The target is the small subunit of phosphomevalonate dehydratase from Methanosarcina mazei.

Target sequence: MIPIKFKGRTISRGCAEGEVLISRDPISFLGSVDPRTGIVVEEKHSLAGKSIKGKVLVFPHGKGSTVGSYVMYQLKKNEAAPAAIINLETEPIVAVGAIISEIPLVDMLEKDPYEFLKDGDTVLVNGSEGYIELLKQGEGQAKK

Starting nanobody, numbered sequentially rather than by an antibody scheme: QWQLVESGGGLVQAGGSLRLSCTASGFTSRLAIAGWYRQTAGNEREWVAFIFDGGETVYADSVKGRFTISRDNAKNTVYLQMNSLKPEDTAVYYCAAIAEDDSRRIHWGQGTPVTVSS

In silico complex, binder last:
């Protein structure tokens, strides 16, 4: 099987892989995510009730308070952080949070991630080299 | 227009101390997040320490217990107290900040060189 790679911009170095958890809703780390568990607690968020722990978390950009960077650091210290992040275009608050938490992050992919990624896919995020790689598609790929 | 001006760098012997300062000028907005990066020749910048609006601090593992970040909001100034310096701490140190009213942009200082001799 030929791996499918997509280039993007490095925001935070490192390399990790995991199961995709994807949403078109922006994430506010302050208020939307419980820093102890990684569970999305914002009631109206498309990911409400789901855990981001260990996932390749895909969302368009952050929203909300500048304190969100510190919440990402708390998530990492509590072993509840995502394994990696993919954004459309990352804003400074999420960028600082990913960097200090050592969470690999790539944004500005040359292909729209919402066109080829879905929940359950397995993706490698290589922040150090600035690309992602689709390793395995999830069970629901017939919906494509 | 925001400006961040670093000072306090220089040459110091191993085991010594330096205090870096970073003053924001040209705008009166609060620094929501402020911190320090450092860069050795041929390498990308790496973060050192950050201080957040609520006073919370985070440190890179390589500097924990030796460096202390602090802030003086009245002077719009951030400090990095560097104790027990090692030759490995030799780098150009950059101040970085995000202002509360311009949270979509990181402001960078010009850099202040620190050399730690053995």
């Amino acid at each position: 099987m030929i791996p499918i790679k997509f280039k993007g911009r490095t925001i935070s170095r490192g390399c990790a892989e995991g199961e995709v958890l994807i949403s078109r809703d922006p994430i506010s780390f302050l208020g939307s995510v419980d820093p102890r568990t990684g569970i999305v607690v914002e009631e109206k968020h498309s990911l409400a009730g789901k855990s981001i722990k260990g996932k390749v978390l895909v969302f368009p950009h952050g929203k909300g308070s500048t304190v969100g960077s510190y919440v990402m650091y708390q998530l990492k210290k509590n072993e509840a952080a995502p394994a990696a992040i993919i954004n459309l275009e990352t804003e400074p608050i999420v960028a600082v949070g990913a960097i200090i938490s050592e969470i690999p992050l790539v944004d500005m992919l040359e292909k729209d991630p919402y066109e080829f990624l879905k929940d359950g896919d397995t993706v490698l995020v290589n922040g150090s080299e600035g690309y992602i790689e689709l390793l395995k598609q999830g069970e629901g790929q017939a919906k494509k | 227009q925001w400006q961040l001006v670093e000072s306090g760098g220089g040459l110091v012997q191993a085991g010594g101390s330096l205090r870096l300062s970073c003053t924001a000028s040209g705008f009166t907005s609060r620094l929501a997040i402020a911190g320090w990066y450092r860069q050795t020749a041929g390498n990308e910048r790496e973060w050192v320490a950050f201080i957040f609006d609520g006073g919370e601090t985070v440190y890179a593992d390589s500097v924990k217990g030796r460096f202390t970040i602090s802030r003086d909001n009245a002077k719009n100034t951030v400090y990095l107290q560097m104790n027990s310096l090692k030759p490995e701490d030799t780098a150009v140190y950059y101040c970085a900040a995000i202002a509360e009213d311009d949270s979509r942009r990181i402001h960078w200082g010009q850099g202040t060189p620190v050399t730690v001799s053995s």

All structures and binding outcomes here are computed predictions, with nothing measured at the bench.

Round 1 is E56P, in CDR2. Computationally, this binder performs comparably to the starting design, which remains the incumbent. Proline rests against the target's Tyr70 just as glutamate does, suggesting that this contact needs no charge. Elsewhere, CDR3 adds contacts with target Ile93 and Thr66, while the binder's framework Glu44 loses its salt bridge to target Arg13.

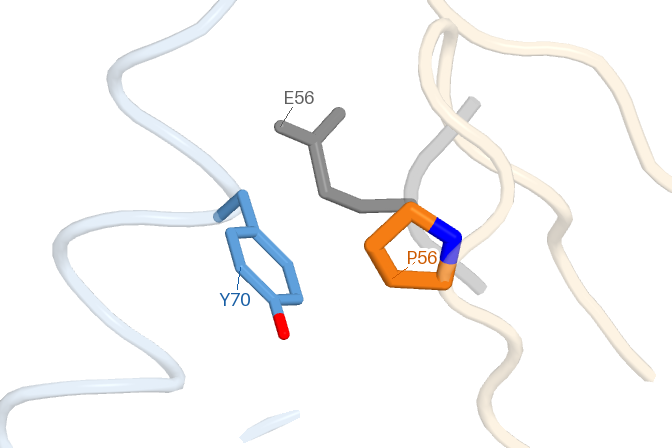
E56P beside target Tyr70, with the old side chain in gray, the new one in orange and the target in blue. The close-ups each come from a single predicted structure, whose polar contacts are dashed; the text counts only contacts that most of the models share.

Round 2 combines A32L in CDR1 with F50W and E56Y in CDR2. The variant is predicted to be a worse binder than the incumbent and is dropped. The original residues meet the target at Thr66, at Val96 and Ile100, and at Tyr70, respectively. All three replacements are larger, so crowding is plausible, but the variant has no reliable pose in which to check that.

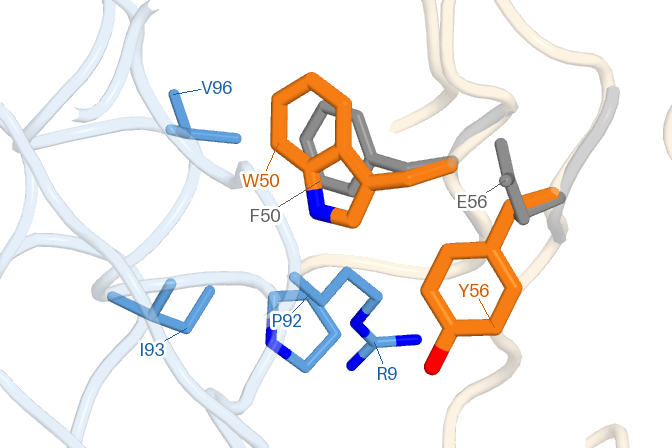
F50W and E56Y with target Arg9, Pro92, Ile93 and Val96, the old binder overlaid on the new pose.

Round 3 pairs I33L in CDR1 with I106L in CDR3. Relative to the incumbent, the modelled interaction is neither stronger nor weaker, so neither swap is kept. Binder residue 33 goes from grazing target Thr66 and Ser69 to sitting against Val96, while residue 106 stays on target Pro92. The binder's Trp47 gains a hydrogen bond to the backbone of target Ile99, perhaps offset by the loss of the Glu44 salt bridge.

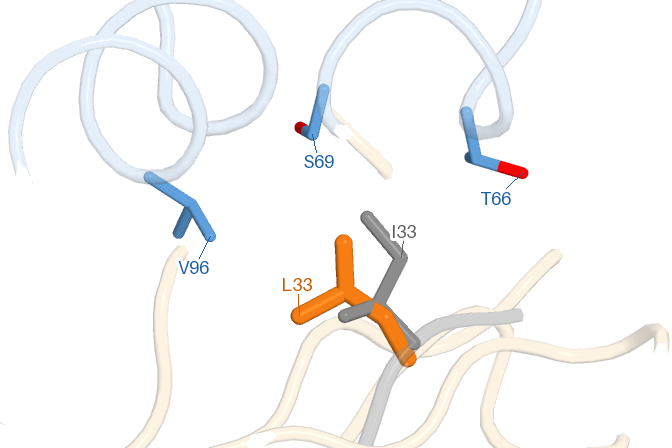
I33L with target Thr66, Ser69 and Val96.

Round 4 puts one swap in each CDR: I33V, F52W and R105F. Computed binding is about level with the incumbent, which stays. The binder's Trp52 keeps phenylalanine's contacts with target Ser69, Tyr70 and Ile100 and adds a hydrogen bond to Ser69, while residues 33 and 105 remain marginal. However, binder Trp47 and Phe50 come away from target Ile99 and Val96, respectively, so gains and losses may cancel.

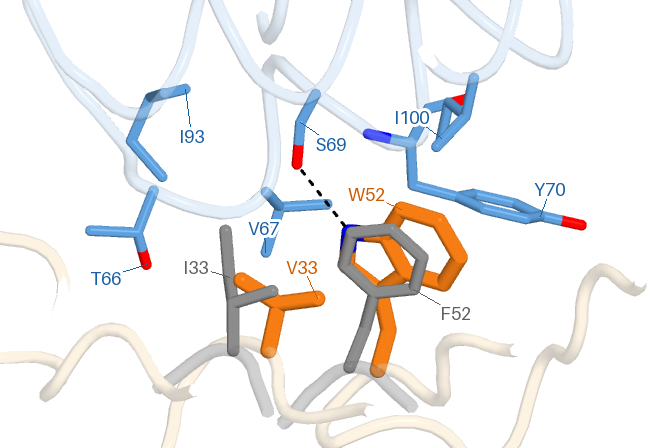
F52W and I33V with target Thr66, Val67, Ser69, Tyr70, Ile93 and Ile100.

Round 5 tries R105I in CDR3. The variant is predicted to be as good a binder as the incumbent and does not replace it. Either side chain only skims target Pro92, which may be why trading a charge for a hydrophobe matters so little. A new salt bridge from binder Arg104 to target Glu91 brings no evident net benefit.

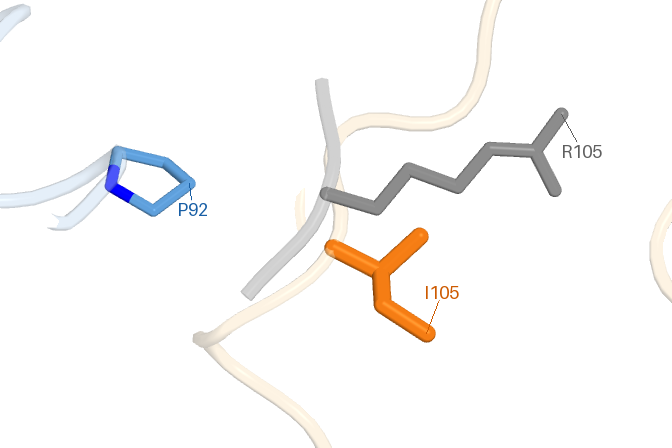
R105I next to target Pro92.

Round 6 is F50L, in CDR2. It makes the predicted interaction far stronger, and the variant becomes the incumbent. The contacts do not readily explain this. The binder's Phe50 lies against target Val96 and Ile100, whereas leucine only brushes them. Binder Ile98 gains target Ile93, but binder Phe52 loses Ile100. One possibility is that a smaller, more adaptable hydrophobe lets the surrounding surfaces settle together with less strain.

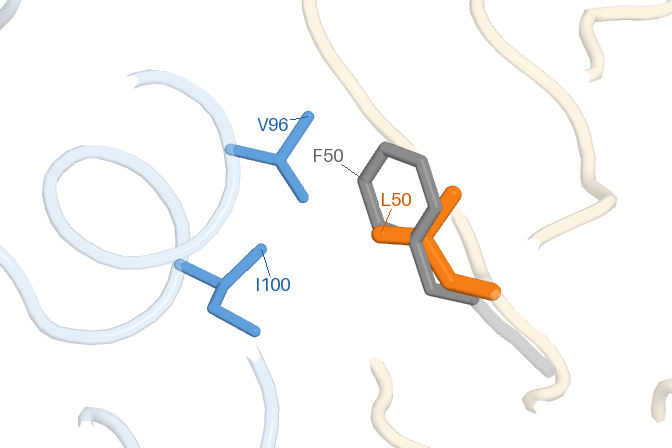
F50L with target Val96 and Ile100.

Round 7 combines R30S in CDR1 with S103G in CDR3. Computationally, this binder compares unfavorably with the incumbent and is set aside. Binder residue 30 has no consistent target contact in either form, and residue 103 stays peripheral. New hydrogen bonds reach target Thr66 and the Gly62 backbone, but binder Ala32 leaves Thr66, binder Ile98 leaves target Pro92, and the Glu44 salt bridge breaks. Glycine may loosen CDR3, though its effect is not isolated.

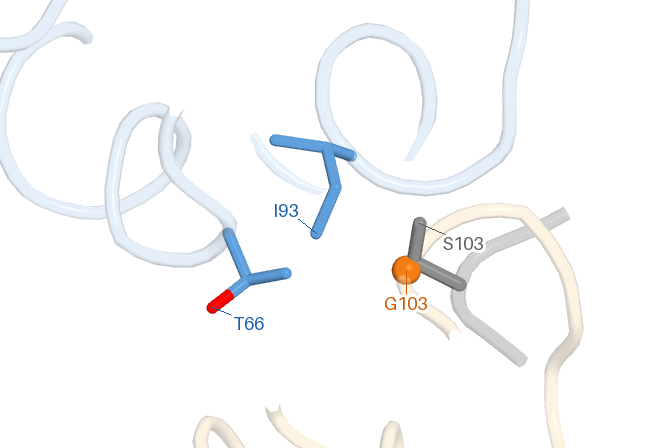
S103G with target Thr66 and Ile93.

Round 8 tests F52W alone. The variant is a better predicted binder than the incumbent and takes over, now carrying Leu50 and Trp52. The larger indole keeps the contacts with target Ser69 and Tyr70, reaches Ile100 and hydrogen-bonds to Ser69. A ring with an NH donor seems well suited to this partly polar patch. Binder Ser103 also settles against target Ile93. The same swap gave no net gain in round 4, where it came with Phe50 and two other changes.

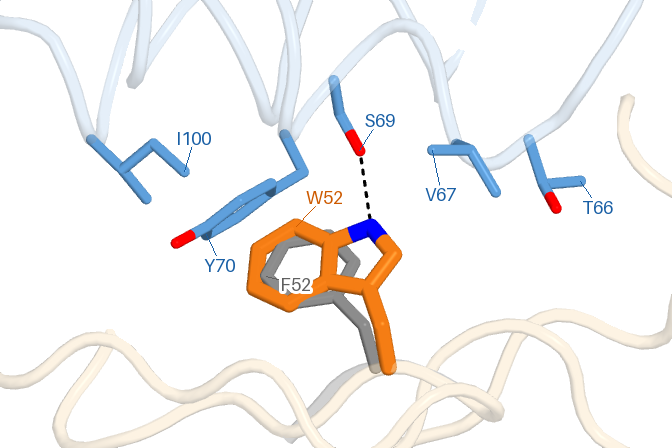
F52W with target Thr66, Val67, Ser69, Tyr70 and Ile100.

Round 9 pairs W52F with S103G. Relative to the incumbent, they make the modelled interaction far weaker, and both are discarded. Phenylalanine gives up the hydrogen bond to target Ser69 and the reach to Ile100. In CDR3, Gly103 only grazes target Ile93, and binder Ile106 loses target Pro92. Undoing the previous gain probably accounts for part of the drop, and glycine may add to it.

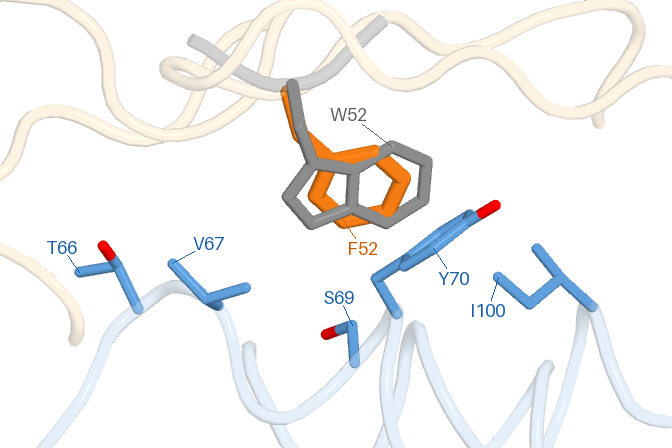
W52F with target Thr66, Val67, Ser69, Tyr70 and Ile100.

Round 10 brings L50N and S103Y. Computed binding is far poorer than the incumbent's, so the pair is dropped. Asparagine puts a polar amide where leucine borders the target's nonpolar Val96 and Ile100, and tyrosine puts a large ring where serine meets target Ile93. Either could be costly, but the new pose is too uncertain to read contacts from.

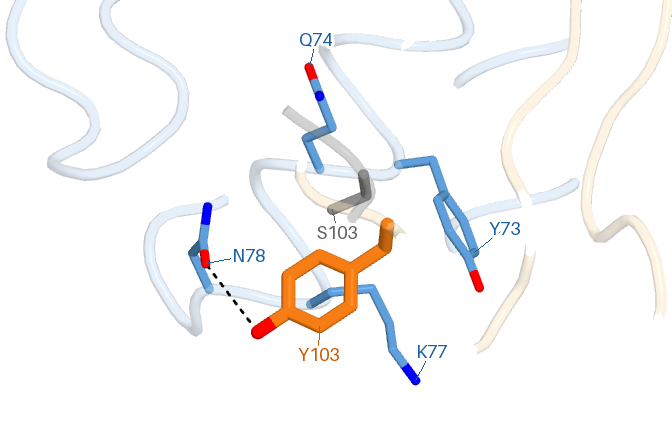
S103Y with target Tyr73, Gln74, Lys77 and Asn78, the old binder overlaid on the new pose.

Round 11 is W52Q. The variant is predicted to be a far worse binder than the incumbent, so Trp52 stays. Glutamine can donate a hydrogen bond, but it lacks the broad face that tryptophan lays across target Ser69, Tyr70 and Ile100. No dependable pose emerges, so the need for a ring here is an inference from the chemistry and the outcome.

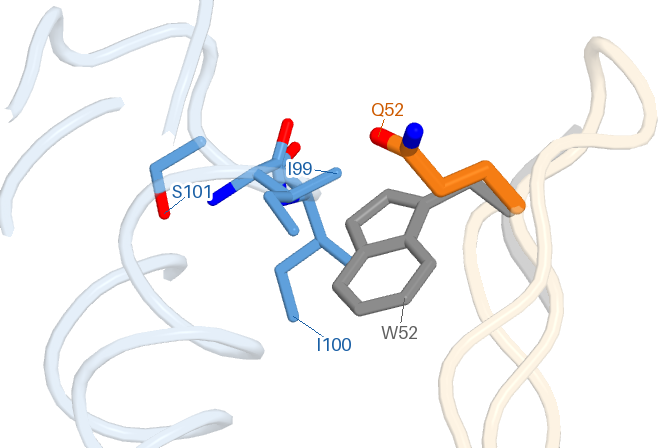
W52Q with target Ile99, Ile100 and Ser101, the old binder overlaid on the new pose.

Round 12 tries A32T in CDR1. It makes the predicted interaction far weaker than the incumbent's and is not kept. Threonine touches target Thr66 as alanine does, and binder Trp52 gains a hydrogen bond to the Thr66 backbone and a contact with target Val67. Meanwhile, binder Ile98 and Ser103 both lose target Ile93. The extra bulk may shift the binder at the expense of CDR3.

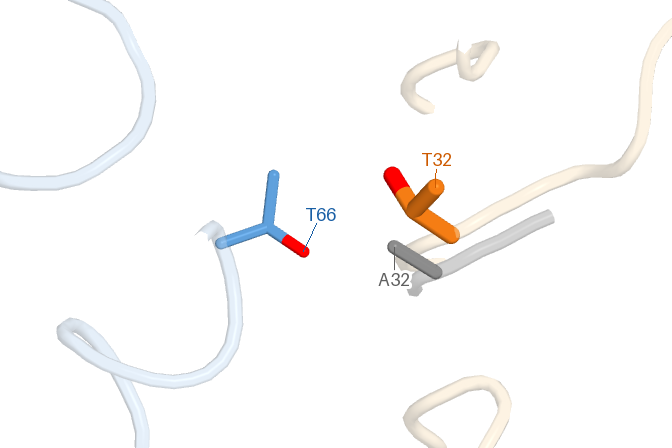
A32T beside target Thr66.

Round 13 is S103L, in CDR3. Computationally, this binder fares far worse than the incumbent, which holds. Serine sits against target Ile93, whereas leucine goes to target Thr66. Binder Trp47, Trp52 and Arg104 add contacts with target Ile99, Val67 and Glu91, respectively. Leaving Ile93 may matter, but the contacts do not account for so large a drop.

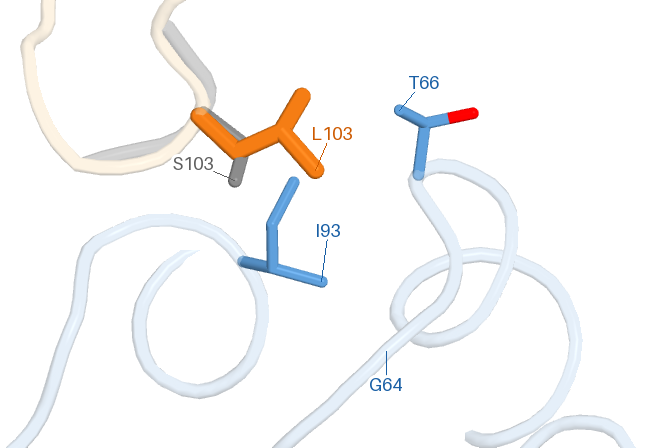
S103L with target Gly64, Thr66 and Ile93.

Round 14 tests E56D in CDR2. The variant is a worse predicted binder than the incumbent, so Glu56 stays. Aspartate keeps the charge and still meets target Tyr70, and binder Asp61 even moves away from the similarly charged target Glu102. Nothing there explains the loss. A carboxylate closer to the backbone might offer the ring less nonpolar surface than glutamate or proline does.

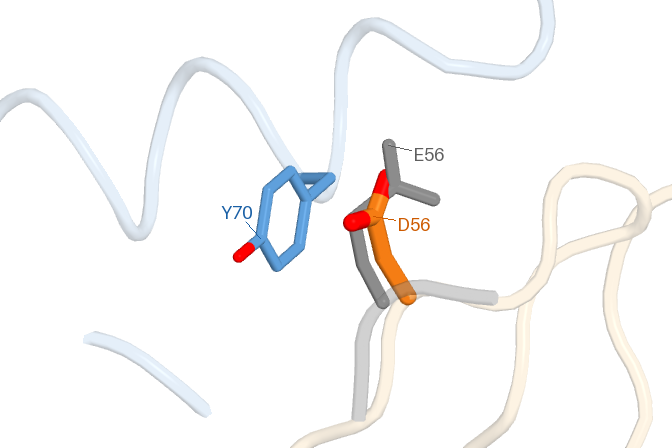
E56D beside target Tyr70.

Round 15 combines A32T, I33L and S103L. Together they make the modelled interaction stronger, and all three enter the incumbent. The binder's Thr32 now hydrogen-bonds to target Thr66, Leu33 presses against that same residue, and Leu103 lies loosely near target Gly64, Thr66 and Pro92. Binder Trp52 trades its hydrogen bond to target Ser69 for one to the Thr66 backbone and adds packing against Thr66 and Val67.

A32T and S103L were each strongly unfavorable alone, and CDR3 loses its hold on target Ile93 here too. The cluster around Thr66 plausibly compensates. I33L may enable it, but the other two are never tested as a pair, so the credit belongs to the set.

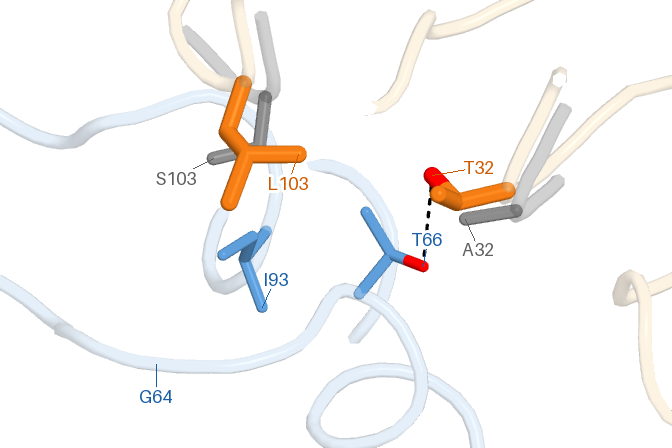
S103L and A32T with target Gly64, Thr66 and Ile93.

Round 16 is T32L. Computed binding falls far below the incumbent's, and Thr32 is retained. Leucine still touches target Thr66 but has no hydroxyl with which to hydrogen-bond. Binder Leu33 and Trp52 also lose their packing against Thr66, with Leu33 moving to target Val96. This suggests that a bulky, purely nonpolar residue at position 32 disrupts the whole cluster.

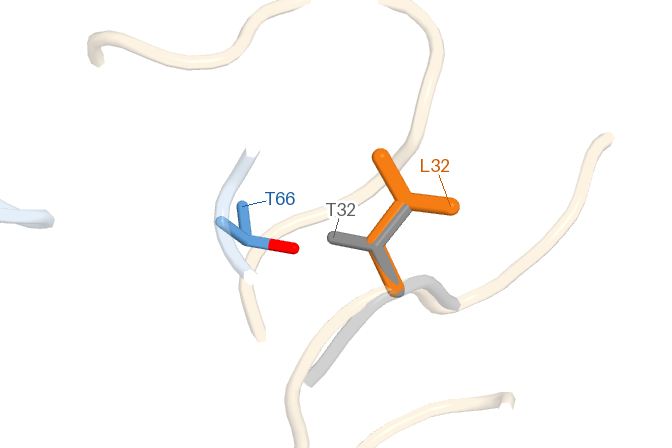
T32L beside target Thr66.

Round 17 changes all three CDRs with L33S, T57R and L103Y. The variant is predicted to be a far worse binder than the incumbent and is discarded. It removes a leucine that lies against target Thr66, adds a positive charge near target Tyr70 and enlarges a lightly engaged CDR3 residue. The binder cannot be placed with confidence, and no single swap can be blamed.

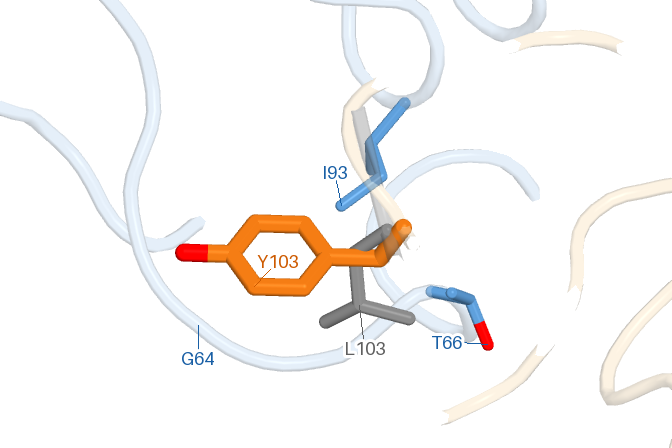
L103Y with target Gly64, Thr66 and Ile93.

Round 18 pairs R105K and I106Y in CDR3. Relative to the incumbent, they make the predicted interaction slightly stronger, and both are carried forward. Lysine, like arginine, only skims target Pro92. Binder residue 106 moves from Pro92 to target Val96, and binder Leu33 leaves target Thr66 to join it. Tyrosine's longer reach is a plausible source of the small gain, although the swaps are not separated.

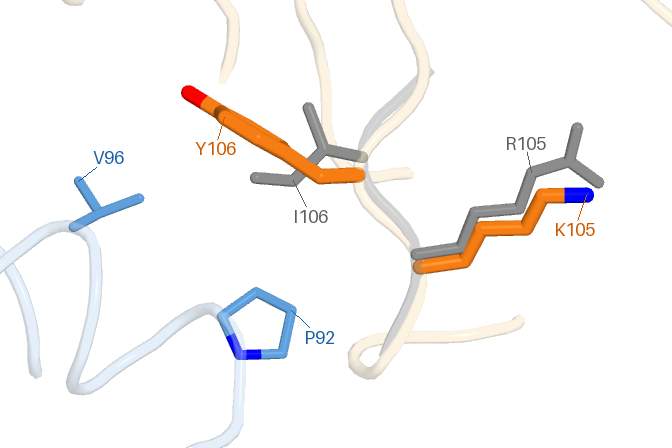
I106Y and R105K with target Pro92 and Val96.

Round 19 combines T57L in CDR2 with I98Y in CDR3. Computationally, this binder does far worse than the incumbent, and neither swap is kept. Binder residue 57 remains at the fringe of target Tyr70. Tyr98 keeps isoleucine's contact with target Thr66 and adds Pro92, Ile93 and a hydrogen bond to the Ile93 backbone. However, binder Thr32 loses both its hydrogen bond and its packing with Thr66, which may outweigh those additions.

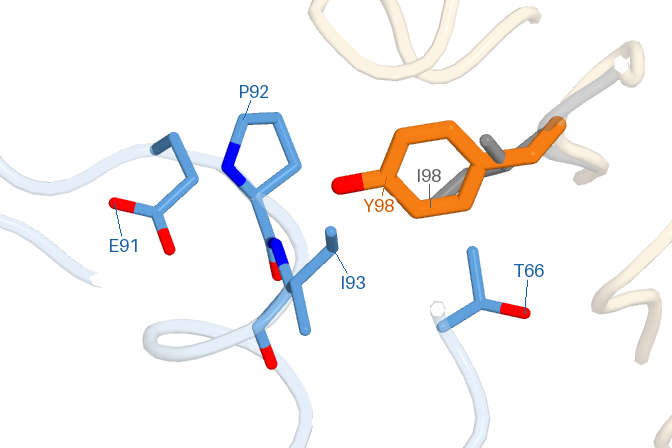
I98Y with target Thr66, Glu91, Pro92 and Ile93.

The best design overall is the round 18 variant, carrying A32T, I33L, F50L, F52W, S103L, R105K and I106Y. It is predicted to bind far better than the starting nanobody, and its interface is modelled with confidence.

Final sequence: QWQLVESGGGLVQAGGSLRLSCTASGFTSRLTLAGWYRQTAGNEREWVALIWDGGETVYADSVKGRFTISRDNAKNTVYLQMNSLKPEDTAVYYCAAIAEDDLRKYHWGQGTPVTVSS

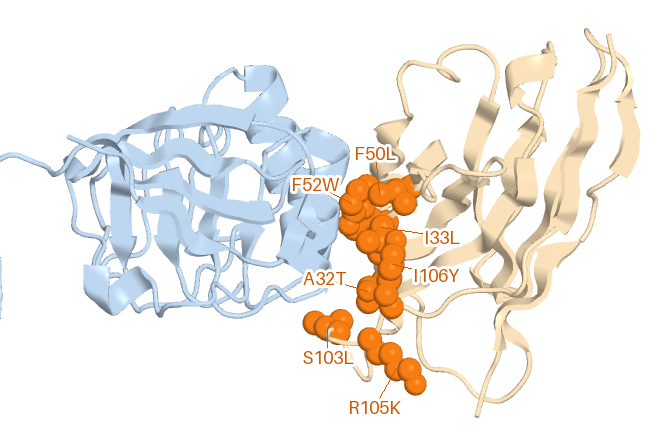
The final complex, with the target in pale blue, the binder in pale orange and the side chains that differ from the start as orange spheres.

Against this target, the predictions favor a mostly hydrophobic binding surface with hydrogen bonds focused on target Thr66. The clearest preferences are in the binder's CDR2: leucine rather than phenylalanine at 50, facing target Ile100, and tryptophan at 52, covering target Thr66, Val67, Ser69 and Tyr70 and bonding to the Thr66 backbone. Binder Thr32 supplies another hydrogen bond to Thr66, but is favored over alanine only when introduced with Leu33 and Leu103.

Around that core, binder Leu33 and Tyr106 cover target Val96, binder Ile98 meets target Thr66, and binder Glu56 and Val58 lie against target Tyr70, with Val58 also reaching Tyr73. From the binder's framework, Trp47 meets target Ile100 and Glu44 pairs with target Arg13. Binder position 105 appears tolerant, and the possible repulsion between binder Lys64 and target Lys77 remains untested.

On the binder, the predictions disfavor leucine at 32, glutamine at 52 and aspartate at 56. Tryptophan or asparagine at 50, tyrosine at 98, and glycine or tyrosine at 103 also look unpromising, though each appears only alongside other swaps. Extra contacts alone are a poor guide here, since what the predictions favor is a set of side chains that fit together around target Thr66, Tyr70, Val96 and Ile100.